Engineer: The target is an archaeal plasmid stabilization system protein, or possibly one domain of it: MFSVLIHPDVAKFLDKLSEEDRRRCVEALRRLKEDPFTPHPGADIKKLKGRDKTMYRLRVGDFRFEYFVEGNTVYVVEAFRRGRGYR

The starting binder is a nanobody: QVQLQESGGGLVQAGGSLRLSCAASEHLDSFYAIGWFRQAPGKEREFVAAISLIFDKTYYADSVKGRFTISRDNAKRTQYLQMSSLKPEDTAVYYCAATRRVTGLRKVEAYRYWGQGTQVTVSS

Modelled complex:
Amino acid sequence: MFSVLIHPDVAKFLDKLSEEDRRRCVEALRRLKEDPFTPHPGADIKKLKGRDKTMYRLRVGDFRFEYFVEGNTVYVVEAFRRGRGYR
Amino acid sequence: QVQLQESGGGLVQAGGSLRLSCAASEHLDSFYAIGWFRQAPGKEREFVAAISLIFDKTYYADSVKGRFTISRDNAKRTQYLQMSSLKPEDTAVYYCAATRRVTGLRKVEAYRYWGQGTQVTVSS
């Protein structure tokens, strides 16, 4: 099982969401403790290319969380919202 | 609605130990954090300890580090505060708390659900 650590800015981002959106994002982030590499229903994971460090993006509806894994720890370092219509 | 009930307070001599319990009316995983605060007469309620249930990380006030341990038992819907090496300065009403906030877990303002409090008195 992995530990999940989030940057303070990501924690603040989560607290600004509606209660329903926060719940969905928190549930998806909790699942990274079990497997940070494999997508699951309601939360897609994509490995990001062109980075000095291997990075991943968790997608939860309109929300994105970028993280990396070192040892047994997942470091969630950025969070942002995409618009309703993204390409 | 969410209810929290503390138990286990009482009178203890300095150097002694107590375990406080806090029973919740619903499963602990419905919260994002649980914690303990305390209030001595004439002082503001202060942070003691917390667990982030999202990230399984514990937090302690500097004044209790190494002496107090926060823990939980999900099957019993109960959190615990194991207090050891108690000092007269630990005398206070102890409150358990829970929240669906992610940040500010050391701050009273982050917690929405509170117990009634249990008195802990440490005699010299």
């Amino acid at each position: 099982m992995f530990s999940v650590l989030i940057h303070p800015d990501v924690a603040k981002f989560l607290d600004k969401l509606s209660e329903e959106d926060r719940r969905r994002c928190v549930e998806a982030l909790r699942r990274l403790k079990e497997d940070p590499f494999t997508p699951h229903p309601g939360a897609d994971i994509k490995k990001l290319k062109g980075r000095d460090k291997t990075m991943y993006r968790l997608r939860v509806g309109d929300f994105r969380f970028e993280y990396f894994v070192e040892g047994n720890t997942v470091y969630v370092v950025e969070a942002f919202r995409r618009g309703r219509g993204y390409r | 609605q969410v209810q929290l009930q503390e138990s286990g307070g009482g009178l203890v001599q300095a150097g002694g130990s107590l375990r406080l319990s806090c029973a919740a009316s619903e499963h602990l995983d419905s919260f994002y954090a649980i914690g303990w605060f305390r209030q001595a007469p004439g002082k503001e309620r202060e942070f003691v300890a917390a667990i982030s249930l999202i990230f399984d990380k514990t937090y302690y006030a500097d004044s209790v580090k190494g002496r107090f341990t926060i823990s939980r038992d999900n099957a019993k819907r109960t959190q615990y505060l194991q207090m050891s090496s108690l000092k007269p300065e630990d005398t206070a009403v102890y409150y358990c708390a829970a929240t669906r906030r992610v940040t500010g877990l050391r701050k009273v303002e982050a917690y929405r659900y509170w117990g009634q409090g249990t008195q802990v008195t440490v005699s010299s």

How does it sit?

Analyst: The model cannot place it reliably, so it has no contacts to describe. All structures and changes in binding here are computed, and none is measured. Numbering is sequential along each chain, without an antibody scheme. Each step is compared with the baseline, the best design so far.

Engineer: What happens with Y32L/T103N, in the nanobody's CDR1 and CDR3 loops?

Analyst: The pair ranks lower and is dropped. With the pose uncertain before and after, contacts cannot explain why.

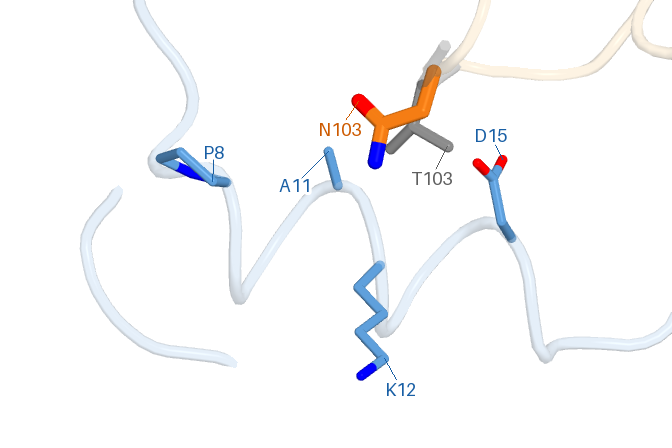
T103N near target P8, A11, K12 and D15, with the old side chain gray, the new one orange and target residues blue. These views use one predicted model apiece and draw its polar contacts as dashes; the text follows the consensus of the predictions, so the two can differ.

Engineer: And V102K, which puts a positive charge in CDR3?

Analyst: It is predicted to bind more weakly, again without a dependable pose.

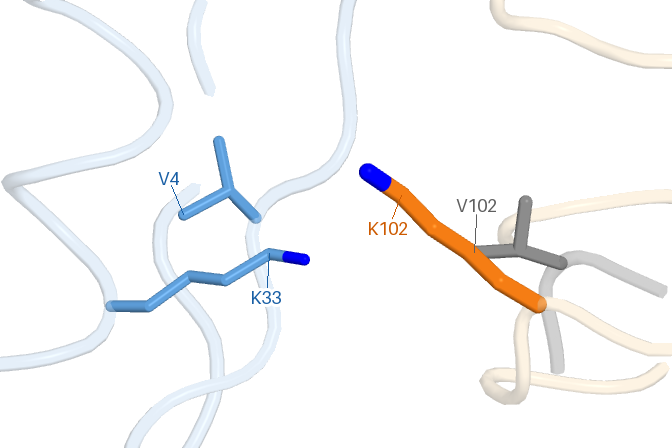
V102K near target V4 and K33, with the old binder laid onto the new pose.

Engineer: I54M swaps a branched CDR2 side chain for a flexible one. What follows?

Analyst: That is expected to hurt. The placement remains unresolved, and I54 stays.

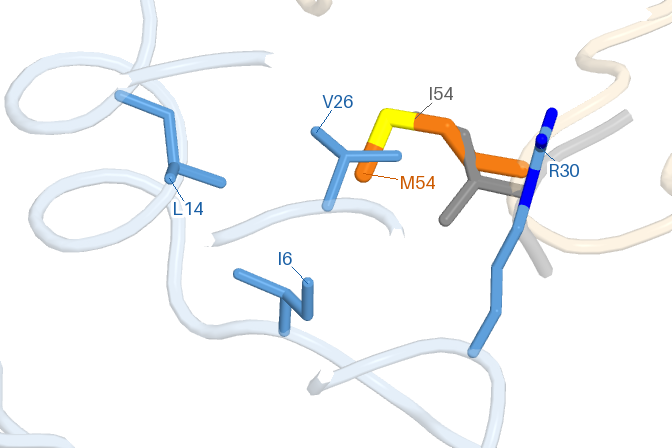
I54M with target I6, L14, V26 and R30.

Engineer: What about R100Y/T103G, both in CDR3?

Analyst: Together they rank below the baseline, with no trustworthy interface to suggest a cause.

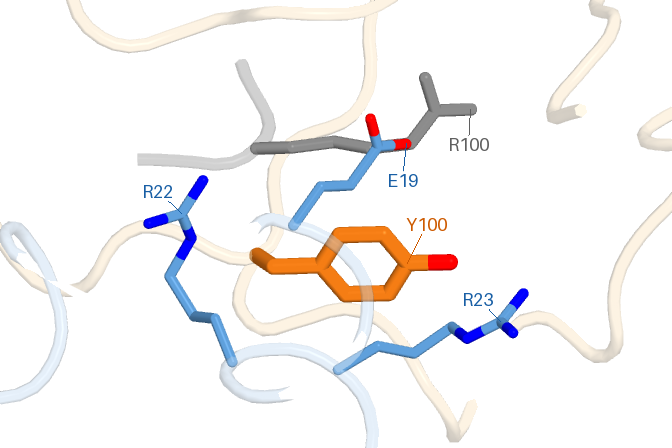
R100Y with target E19, R22 and R23.

Engineer: F31W/D56Y enlarges side chains in CDR1 and CDR2. How does it fare?

Analyst: It is expected to be a weaker binder, and it settles into no clear position.

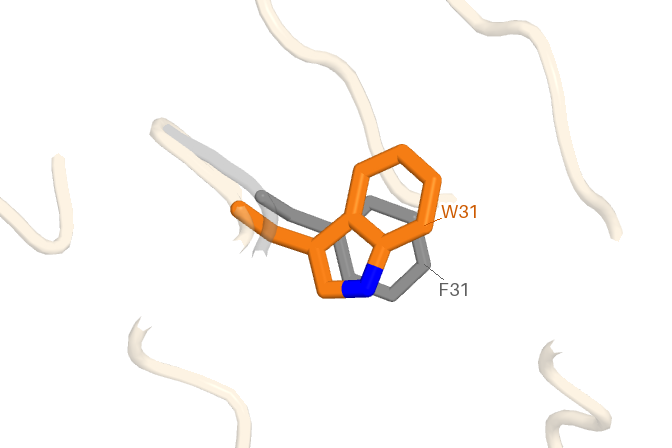
F31W, with no target residue close enough to draw.

Engineer: Suppose the substitutions are neighbors in CDR2, F55W/D56Y?

Analyst: They are predicted to destabilize the complex, and the pose is still uncertain. Both losing pairs with D56Y carry another substitution, so it cannot be singled out.

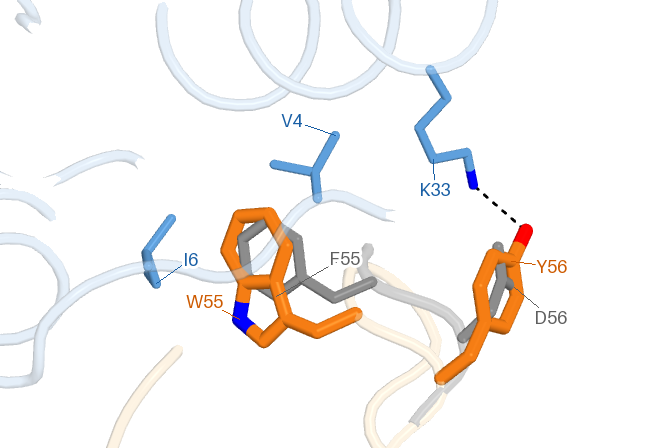
F55W/D56Y with target V4, I6 and K33.

Engineer: What does T103S/G104R do in CDR3?

Analyst: It ranks about level, so the starting design remains the baseline. Contacts do appear, though. S103 lies against A11 and K12 on a target helix and hydrogen-bonds to target D15 through both backbone and side chain. R104 finds no lasting partner.

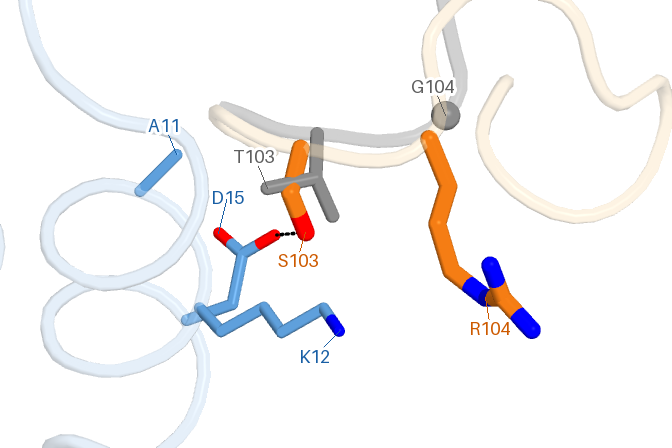
T103S/G104R with target A11, K12 and D15.

Engineer: A33G removes a methyl group in CDR1. What is the result?

Analyst: It is predicted to bind more tightly and becomes the baseline. The nanobody now has a defined pose, yet G33 makes no consistent contact with the target. The effect may be indirect, with glycine giving the loops room or freedom to settle.

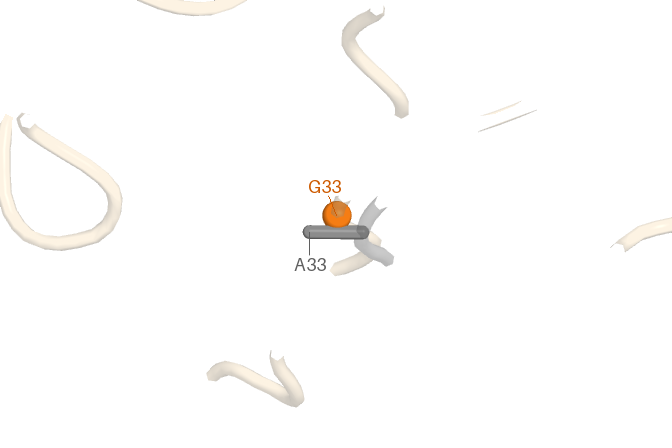
A33G, with no target residue close enough to draw.

Engineer: In that pose, the binder's F55 rests on I6 in a target strand, and the backbone of its R100 hydrogen-bonds to target R22. What about F55E/R100D?

Analyst: The pair ranks far higher and is carried forward. E55 lies against target L5 and I6, and its side chain hydrogen-bonds to the I6 backbone. D100 keeps the backbone bond to R22, though it sits near the like-charged target E19. Elsewhere, the binder's L53 gains a backbone bond to target R30, and its I54 meets I6.

Glutamate plausibly satisfies an exposed strand edge, while aspartate may suit the neighborhood of R22 better than another arginine. This step cannot divide the credit.

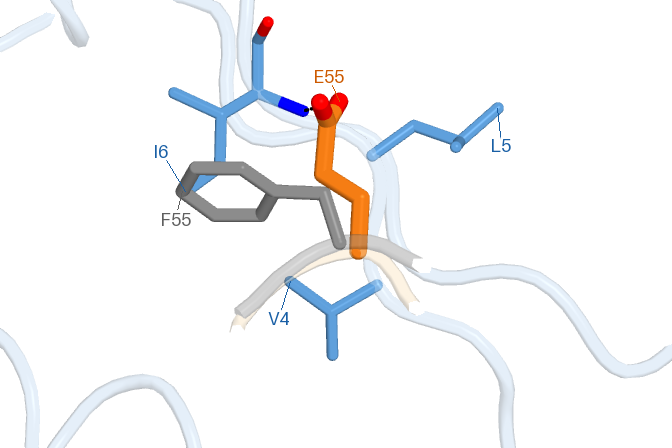
F55E with target V4, L5 and I6.

Engineer: E55 now holds that strand, while T103 touches target A11, K12 and D15 and hydrogen-bonds to D15. What does E55V/T103G do?

Analyst: It is predicted to destabilize the complex severely and is dropped. The pose becomes unreliable. Neither new residue can make a side-chain hydrogen bond, so two anchors may be lost at once.

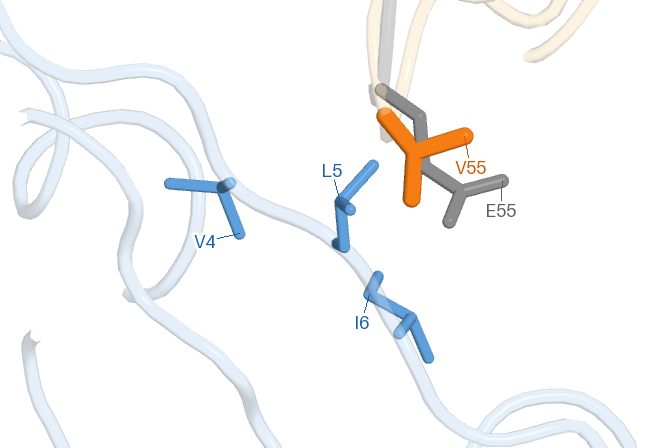
E55V with target V4, L5 and I6, the variant laid onto the earlier design's pose.

Engineer: And E55Y alone, at the same contact with L5 and I6?

Analyst: It is expected to be a much weaker binder, with no clear placement. Tyrosine can hydrogen-bond, but its bulky, neutral ring probably cannot reproduce the way the carboxylate meets the backbone.

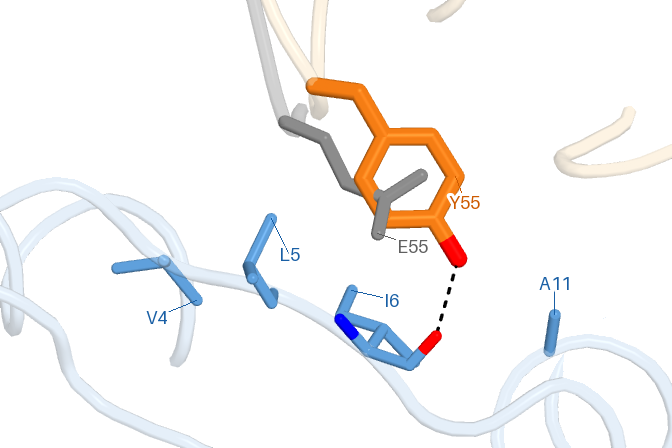
E55Y with target V4, L5, I6 and A11.

Engineer: K57 in CDR2 has no steady partner, and T103 sits on the helix at A11, K12 and D15. How does K57I/T103S fare?

Analyst: It is predicted to stabilize the complex and becomes the baseline. I57 only grazes target L5. S103 keeps both hydrogen bonds to D15, but now packs against A11 alone. The binder's V102 stops packing against D15, while its D100 gains a salt bridge to R22. The smaller serine may let CDR3 reseat, or removing a lysine may suit this rather basic surface. Neither substitution is isolated.

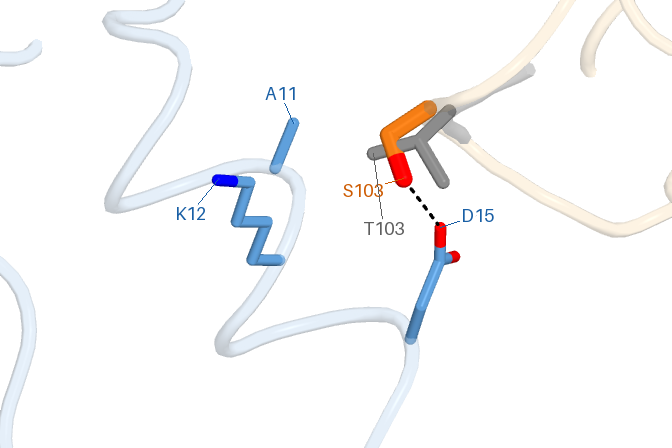
T103S with target A11, K12 and D15.

Engineer: What if E55T puts a small polar residue where glutamate bonds to the I6 backbone?

Analyst: That ranks far lower. T55 touches target V4 and I6, and I57 leans on L5, but the bond to the I6 backbone disappears, as does the salt bridge from D100 to R22. Threonine is probably too short, and the extra packing does not seem to compensate.

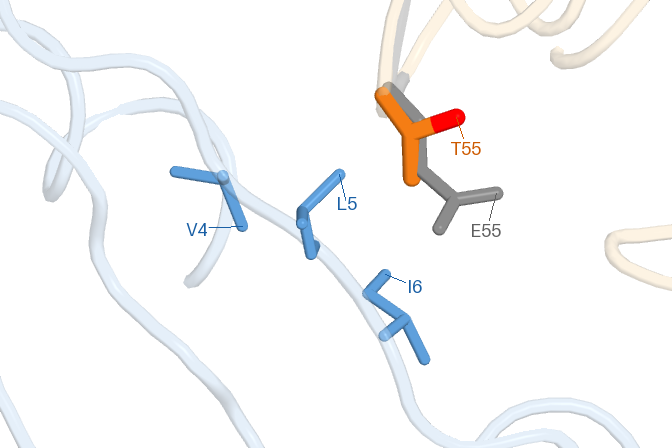
E55T with target V4, L5 and I6.

Engineer: The binder's Y32 lies against R22 and V26 on another target helix. What does Y32R do?

Analyst: It is expected to hurt badly. R32 touches target R23 and V26, bringing its positive charge close to R22 and R23. I57 gains packing on L5, but the bond from L53 to R30 and the D100 salt bridge are lost. Repulsion likely unsettles the interface.

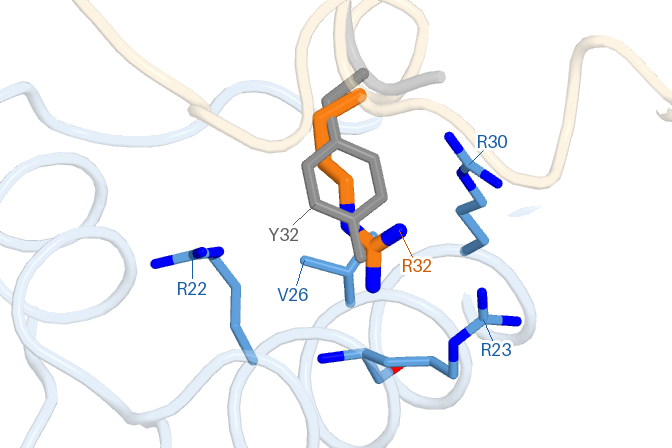
Y32R with target R22, R23, V26 and R30.

Engineer: Besides Y32 on that helix, V102 packs against target A11 and L14, with a backbone bond to D15. What about Y32F/V102P?

Analyst: This design is predicted to bind much more weakly. F32 keeps V26 but loses R22. P102 touches A11, L14 and D15, but proline has no backbone NH to donate, and that bond goes. S103 also loses its backbone bond to D15 and its contact with A11. The binder's D29 gains a salt bridge to R30, and L53 switches its bond from R30 to target K33. Proline is a plausible cause, but the missing tyrosine hydroxyl may matter too.

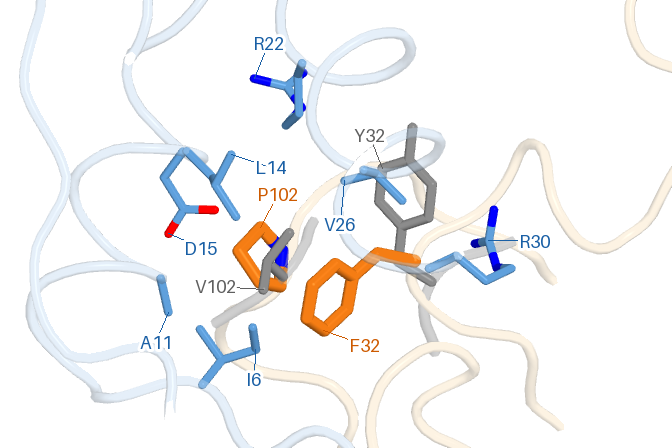
Y32F/V102P with target I6, A11, L14, D15, R22, V26 and R30.

Engineer: E55F/S103T restores two starting residues, at the contacts with target L5 and I6 and with A11 and D15. What happens?

Analyst: It ranks far lower, and the model can no longer place it securely. Threonine bonds to D15 in an earlier baseline, so losing glutamate is the likelier cause, consistent with the other replacements of E55.

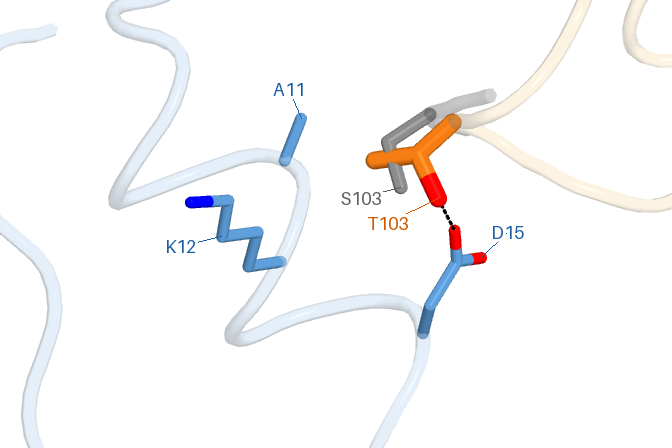
S103T with target A11, K12 and D15.

Engineer: The backbone of F31 bonds to target R30, and V102 contacts A11, L14 and D15. How does F31W/V102N do?

Analyst: It is predicted to bind more weakly, so the baseline stands. W31 packs against target R23 and E27 but loses the R30 bond. N102 keeps valine's contacts and adds a side-chain bond to D15. L53 gains target V26, and I54 gains V4 and L29, while Y32 loses R22 and V26, and S103 loses A11. The larger ring may displace Y32, or asparagine may suit the nonpolar patch poorly.

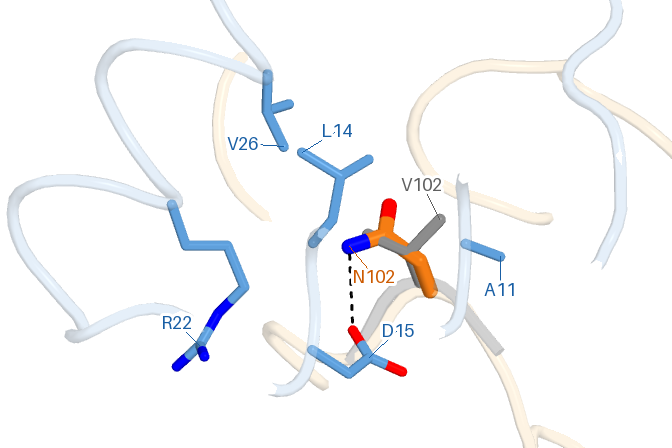
V102N with target A11, L14, D15, R22 and V26.

Engineer: Which design is best overall?

Analyst: A33G/F55E/K57I/R100D/T103S, which ranks far above the start and has a confidently predicted interface: QVQLQESGGGLVQAGGSLRLSCAASEHLDSFYGIGWFRQAPGKEREFVAAISLIEDITYYADSVKGRFTISRDNAKRTQYLQMSSLKPEDTAVYYCAATDRVSGLRKVEAYRYWGQGTQVTVSS

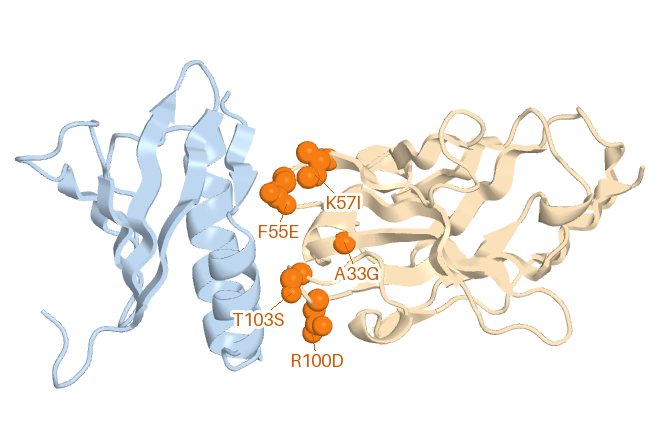
The whole final complex, with the target pale blue, the binder pale orange and the side chains that differ from the start as orange spheres.

Engineer: What does this target want from a binder?

Analyst: The predictions most clearly favor glutamate at binder position 55, reaching the backbone of target I6. Beside it, I54 packs against target I6 and V26, and D56 pairs with target K33. CDR3 follows the helix around target D15, with small nonpolar V102 against A11 and L14, a hydroxyl at 103, and backbone bonds from both. The binder's D100 pairs with target R22, and its R112 with target E19. Tyrosine at 32 covers R22 and V26, glycine at 33 seems to help indirectly, and the backbones of binder residues 29, 31 and 53 hold target R30.

The predictions argue against aromatic or short side chains at 55, positive charge at 32, lysine at 102, methionine at 54 and, less certainly, proline at 102. They favor preserving the hydrogen bonds to I6 and D15 over adding contacts elsewhere.